Student: What is the target, and where does the antibody Fv sit on it? These are the starting sequences.

Target: MEANSNTSKKMCPSYLGKIGAQLFGVVSKDGKVRFITPLTVTEDFLERNKDKNSLEQRFRFTGKCVEKGCAQWNAEESKCSLSQKVQNLDTHKETELFFCPIRSQCRWFSQDGKEACFACNEVTRNMEELLVGSQQ

Fv: VH: QVQLVQSGAEVKKPGASVKVSCKASGYTFEFDLMHWVRQAPGQGLEWMGYIFAFVGYIKYNEKFKGKATMTSDTSASTAYMELSSLRSDDTAVYYCARSDPYSPVLLDYWGQGTTVTVSS VL: DIVMTQSPSTLSASVGDRVTITCKASQSISNKLAWYQQKPGKAPKLLISDASSLQSGVPSRFSGSGSGTEFTLTISSLQPDDFATYFCQQYLTEPATFGQGTKLEIK

A model of the two together, with the target as the first chain:
């Protein structure tokens, strides 16, 4: 079983904005995610953003997929459940792959191939919560 | 038509500070990176760092940490670079330049430059 | 820091000539190289990105090639408007670093 040490090869595309993460997407004014060359999350970045809306409402982060340590991990199937939820969103979907800086290491892409990507620019963590009905 | 317009030339004495501005137009200021580049007389170009205003992210070339301070005012679409404790070897033309976050150090549009002269 | 070394430092040529400027990196930068043109008293202008991709509005007589550590800028038929200093720049790693420049003069 290689889940502990070597699963660090897979990156979560919906990670928390904290030290150890990289910022790889920016939510533009039209609500779509613009993917960018990853920026290391620094203490200065966190301090400059501490008095604003949740980081995950404005940005997309990537970090090491922690599998069983994540609430979205389906242990029976050994899969991130969030990939399929994003694919099932009733939203615009691209018909061609766009550039993604983490695709080759992406947990969602490794599970579901390019189907994981076609709506990925339409989602943030707060939009995911709204669309799957977990909002209160 | 992207345009970057910088503040005018400055003459300063050693030990003073100077703040150079760069006003952007023709694009959404905060969604792209604003860089500063130095060119000393008769010399090549040195990258100083950038600010990504929307993100609140600043990166400095290590050589200029403590010398340069980069800030911005999104409501004015303006980037600033302040040089402190000026010395005669800070005499140079200072350029602002823009990049797309997808290619974060590819400088596609430049300001006209601001000459800073430090002399006693 | 990745050191960028250009050659020659100065190049004299006539209108219509084919000219080549070389840029060497101290370590591999893949294809992450840009070329800029700077005329006296003016800001640099981006000509080429990703070693060979021409920017919009740049004349087709300009071309770039190379990868890894050695890159070239070629002007296939020199025009009067091409007198300038040319800089290469790597953008694979921070800090971004520039070559020292090549001054292109008319003979």

Tutor: The target is a RanBP2-type domain-containing protein from Chryseobacterium, possibly just one domain of it. The modelled site combines strand residues such as Val26, Arg34 and Phe59, loop residues such as Ile36, Thr37 and Leu39, and helical Phe45, Arg48 and Asn49. All structures and outcomes here are computer predictions, with nothing measured in a lab.

Antibody residues take H: or L: for the heavy or light chain, numbered sequentially along each, and target residues have no prefix. Each variant is compared with the parent sequence, the best design so far.

Student: What does H:p.Tyr50Ile do?

Tutor: It is strongly disfavored by the calculation. H:Tyr50, in CDR-H2, only grazes Leu39, yet with isoleucine there is no reliable model of the complex. So small a contact hardly explains that; perhaps the ring supports the binding loops.

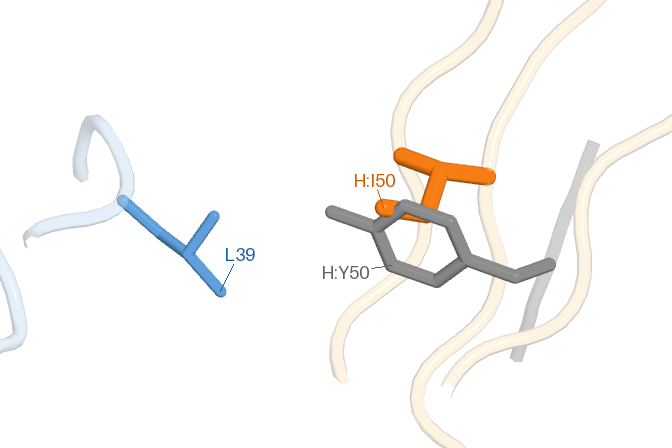
H:p.Tyr50Ile beside Leu39, with the old side chain gray, the new one orange and the target blue. Dashes in these pictures mark polar contacts in a single prediction; the discussion ignores those that don't recur across predictions.

Student: And H:p.Thr28Ser/p.Pro101Ser?

Tutor: The calculation heavily disfavors the pair. H:Thr28 in CDR-H1 has no lasting contact, while H:Pro101 in CDR-H3 rests against Ile36 and shares a backbone hydrogen bond with Thr37. The variant cannot be placed with confidence. Losing the rigid proline is the likelier cause, though neither substitution is isolated.

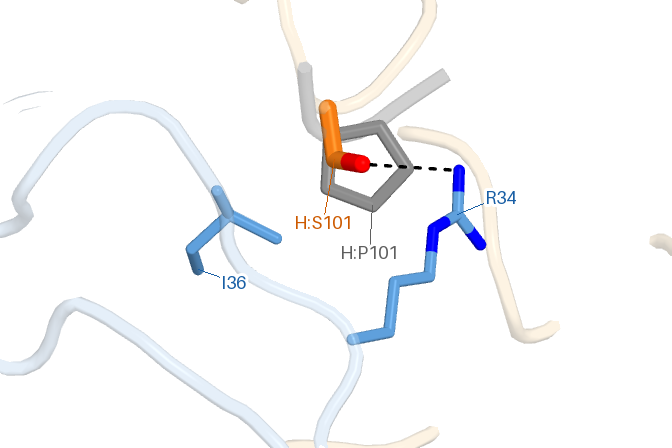
H:p.Pro101Ser with target Arg34 and Ile36.

Student: How about H:p.Val55Ile?

Tutor: It is sharply disfavored. H:Val55 in CDR-H2 nestles against Phe45 and Phe59, and its backbone hydrogen-bonds to Asn49. Isoleucine adds only one carbon but leaves the binding mode uncertain, which suggests a tight space.

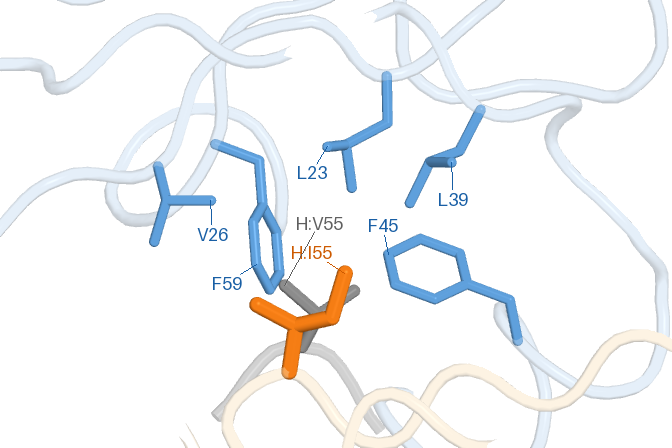
H:p.Val55Ile among target Leu23, Val26, Leu39, Phase-adjacent Phe45 and Phe59.

Student: What about H:p.Val55Ser?

Tutor: That too is disfavored by a wide margin, and no dependable complex emerges. A hydroxyl may be poorly satisfied against the aromatic rings that valine touches.

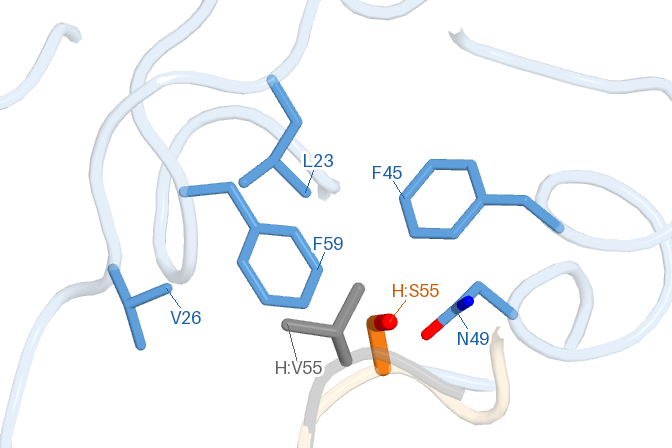
H:p.Val55Ser laid onto the parent's pose, with target Leu23, Val26, Phe45, Asn49 and Phe59.

Student: And H:p.Glu30Asp/p.Val55Met?

Tutor: The calculation strongly disfavors it and finds no convincing placement. H:Glu30 in CDR-H1 only brushes Lys29, so the long methionine crowding Phe45 and Phe59 is a plausible cause, but the effects cannot be separated.

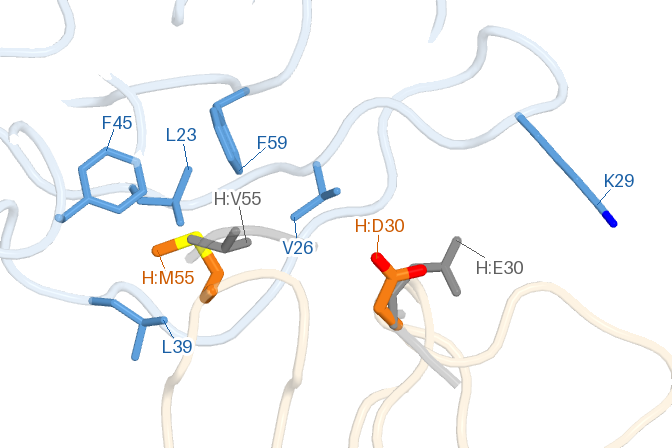
H:p.Glu30Asp/p.Val55Met with target residues including Lys29, Phe45 and Phe59.

Student: What happens with H:p.Tyr102Lys?

Tutor: It is strongly favored by the calculation and becomes the parent sequence. Like the tyrosine, this CDR-H3 lysine lies against Phe99 and makes a backbone hydrogen bond to Thr37. It also brings a positive charge near Arg34, normally a penalty, so the contacts do not explain the gain.

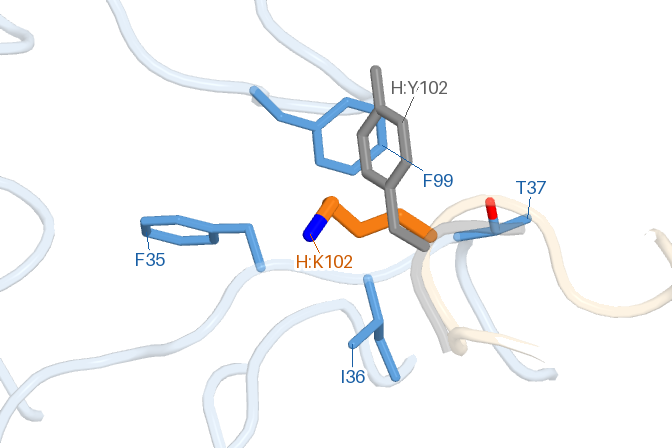
H:p.Tyr102Lys with target Phe35, Ile36, Thr37 and Phe99.

Student: How does H:p.Phe31Tyr/p.Gly56Asp fare?

Tutor: The calculation favors it, and both substitutions join the parent sequence. Beforehand, H:Phe31 in CDR-H1 has a backbone hydrogen bond to Arg34. Tyrosine instead leans on Ser28 and Arg34 and hydrogen-bonds to the Lys29 backbone. In CDR-H2, H:Gly56 scarcely reaches Phe45, Arg48 and Asn49, whereas aspartate sits against Arg48 and forms salt bridges with it and Lys52. Either substitution, or both, could supply the gain.

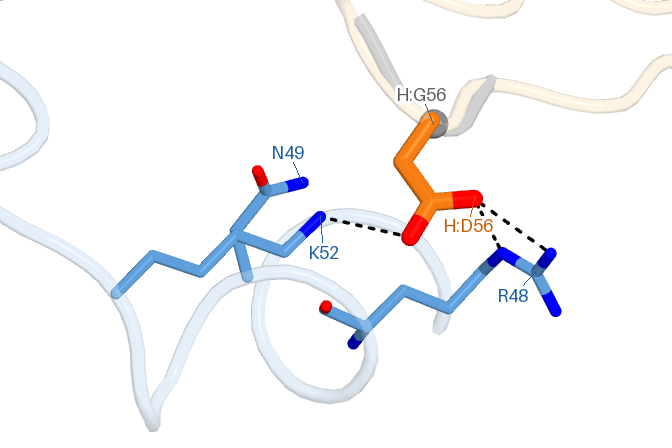
H:p.Gly56Asp with target Arg48, Asn49 and Lys52.

Student: What does H:p.Tyr31Trp do?

Tutor: The calculation is about indifferent, so tyrosine stays. Tryptophan trades the tyrosine's contacts for a backbone hydrogen bond to Arg34. Nearby, H:Asp32 gains a salt bridge with Arg34 while H:Glu30 loses its bridge to Lys29, and these changes may cancel.

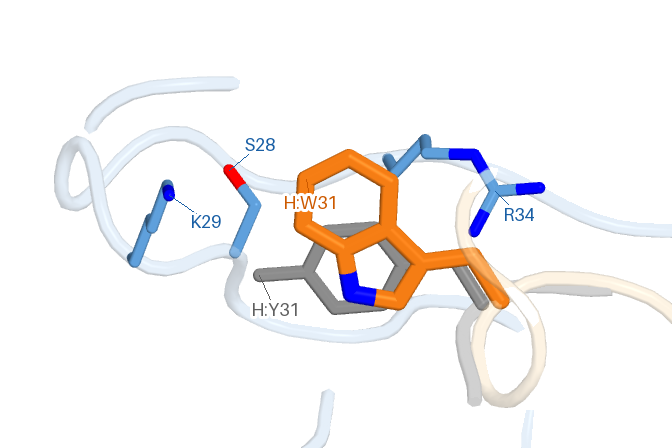
H:p.Tyr31Trp with target Ser28, Lys29 and Arg34.

Student: And H:p.Asp56Met?

Tutor: It comes out roughly level, and aspartate is kept. Methionine gives up the salt bridges but lies along Arg48 and Lys52, whose long side chains offer nonpolar surface as well as charge. A negative charge therefore seems dispensable here.

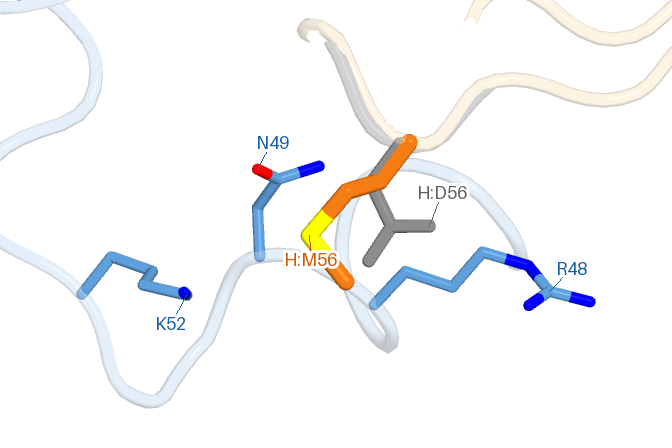
H:p.Asp56Met with target Arg48, Asn49 and Lys52.

Student: What about H:p.Tyr57Asn/p.Pro101Asp?

Tutor: This pair is heavily disfavored, with no trustworthy arrangement of the complex. In the parent sequence, H:Tyr57 of CDR-H2 covers Leu39 and Phe45 and hydrogen-bonds to the Thr40 backbone, while H:Pro101 meets Ile36 and Thr37. Small polar residues probably suit these largely hydrophobic spots poorly, though their shares of the loss are unknown.

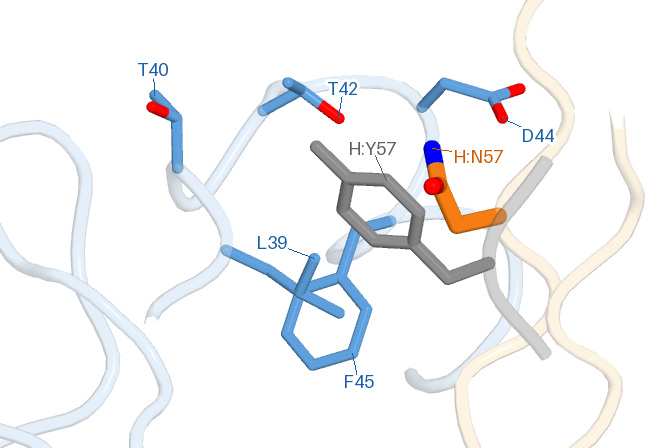
H:p.Tyr57Asn laid onto the parent's pose, with target Leu39, Thr40, Thr42, Asp44 and Phe45.

Student: And H:p.Tyr57Thr?

Tutor: The calculation strongly disfavors it. Threonine just skims Phe45 and loses the contacts with Leu39 and Thr40. The hydrogen bond from H:Val55 to Asn49 also goes, as does the packing of H:Ile58 against Arg48, so the large ring may help seat the whole loop.

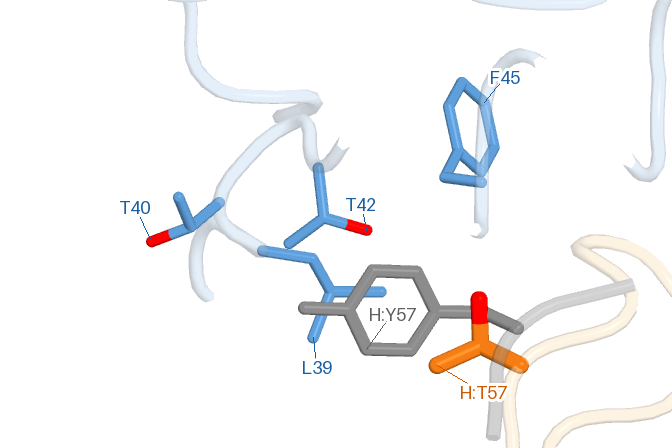
H:p.Tyr57Thr with target Leu39, Thr40, Thr42 and Phe45.

Student: How does H:p.Pro101Trp do?

Tutor: It is disfavored by a large margin. The proline's fit against Ile36 and Thr37 gives way to an uncertain complex. Tryptophan is hydrophobic too, so what matters may be proline's compact shape or its restraint of the backbone.

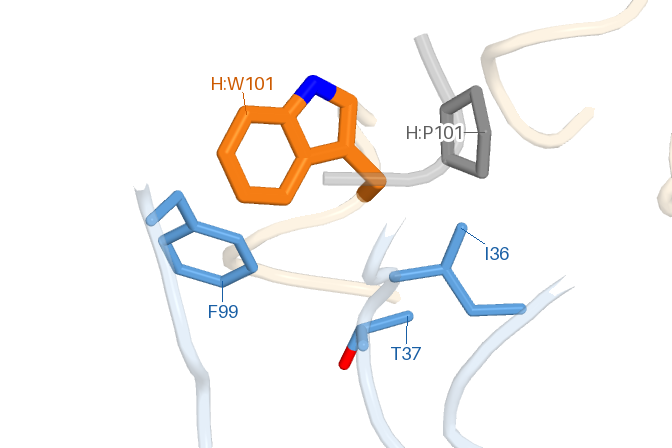
H:p.Pro101Trp with target Ile36, Thr37 and Phe99.

Student: What about H:p.Ile58Trp/p.Pro101Lys?

Tutor: Again the calculation sharply disfavors the variant, and it cannot position the antibody reliably. Both the CDR-H2 isoleucine against Arg48 and the proline against Ile36 are replaced. This agrees with the other variants lacking H:Pro101, although the bulky tryptophan may contribute.

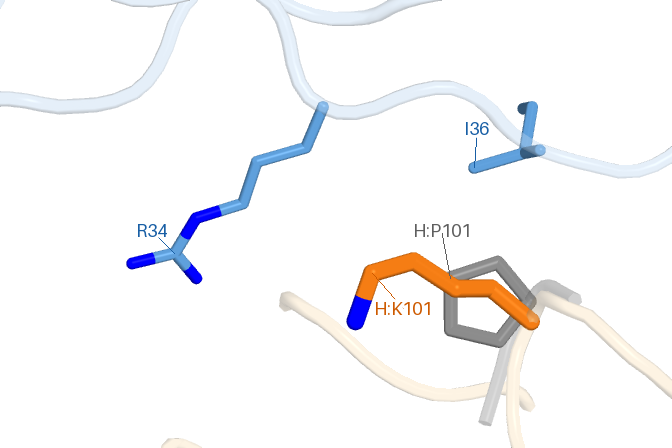
H:p.Pro101Lys with target Arg34 and Ile36.

Student: And H:p.Val55Ala?

Tutor: It is favored by the calculation and enters the parent sequence. Alanine keeps the Phe59 contact and the backbone hydrogen bond to Asn49 but no longer presses on Phe45. H:Phe52 now reaches Val26, while H:Ile58 leaves Arg48. A small nonpolar side chain may let the loop settle differently. That fits the isoleucine, methionine and serine results, although those come from an earlier parent sequence.

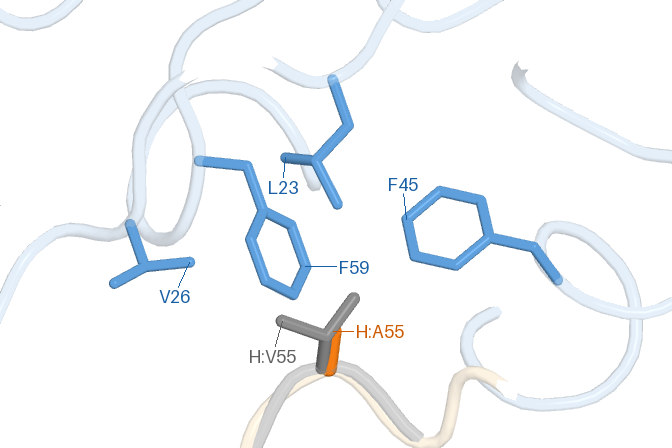
H:p.Val55Ala with target Leu23, Val26, Phe45 and Phe59.

Student: What does H:p.Phe54Tyr do?

Tutor: It is neither clearly favored nor disfavored, so phenylalanine remains. Either ring at this CDR-H2 position rests on Val26 and Phe59. Tyrosine adds a hydrogen bond to the Val27 backbone, which may only repay the cost of taking its hydroxyl out of water.

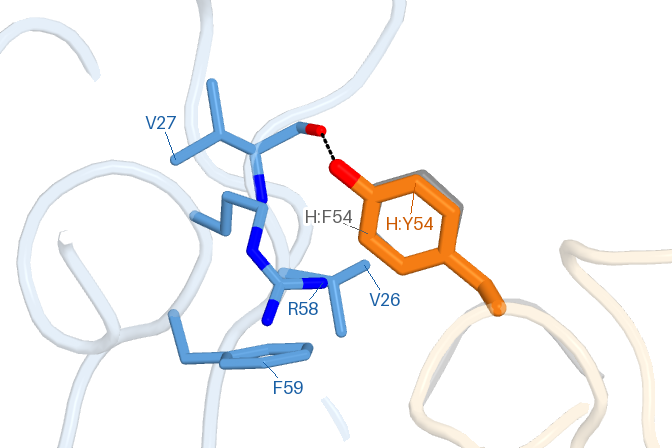
H:p.Phe54Tyr with target Val26, Val27, Arg58 and Phe59.

Student: And H:p.Ser103His?

Tutor: The calculation shows no real preference, and serine stays. Both residues make only glancing contact with Thr37, so this CDR-H3 side chain probably contributes little.

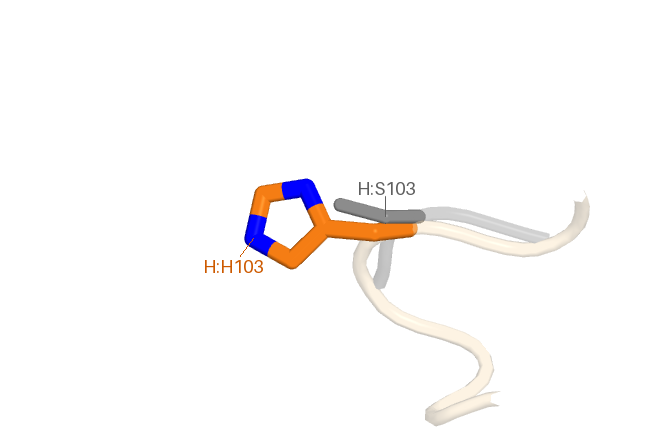
H:p.Ser103His, with no target residue close enough to draw.

Student: Which design ranks highest overall?

Tutor: The one carrying H:p.Phe31Tyr/p.Val55Ala/p.Gly56Asp/p.Tyr102Lys. The calculation strongly favors it over the start, and its interface is predicted with confidence.

Its sequence: VH: QVQLVQSGAEVKKPGASVKVSCKASGYTFEYDLMHWVRQAPGQGLEWMGYIFAFADYIKYNEKFKGKATMTSDTSASTAYMELSSLRSDDTAVYYCARSDPKSPVLLDYWGQGTTVTVSS VL: DIVMTQSPSTLSASVGDRVTITCKASQSISNKLAWYQQKPGKAPKLLISDASSLQSGVPSRFSGSGSGTEFTLTISSLQPDDFATYFCQQYLTEPATFGQGTKLEIK

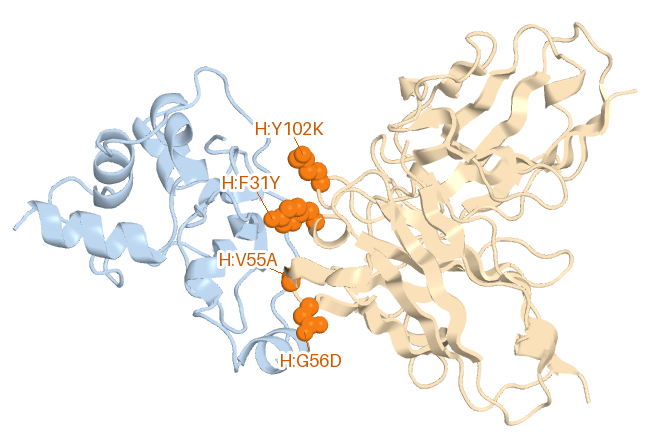
The whole final complex, with the target pale blue, the binder pale orange and the side chains that differ from the start as orange spheres.

Student: So what does this target want from a binder?

Tutor: The predictions favor a heavy-chain interface with an aromatic core: H:Phe52, H:Phe54 and H:Tyr57 over Val26, Leu39, Phe45 and Phe59, with small, nonpolar H:Ala55 among them. In CDR-H3 they favor H:Pro101 against Ile36 and Thr37, with H:Pro104 also on Thr37, and lysine over tyrosine at H:102 for reasons that remain unclear.

Near the target's basic residues, H:Glu30 pairs with Lys29, and H:Tyr31 and H:Asp56 are favored together, though tryptophan at H:31 or methionine at H:56 does about as well. Tyrosine at H:54 and histidine at H:103 are also tolerated. The predictions argue against replacing H:Pro101, shrinking H:Tyr57, swapping H:Tyr50 for isoleucine, or giving H:55 a side chain that is polar or larger than valine.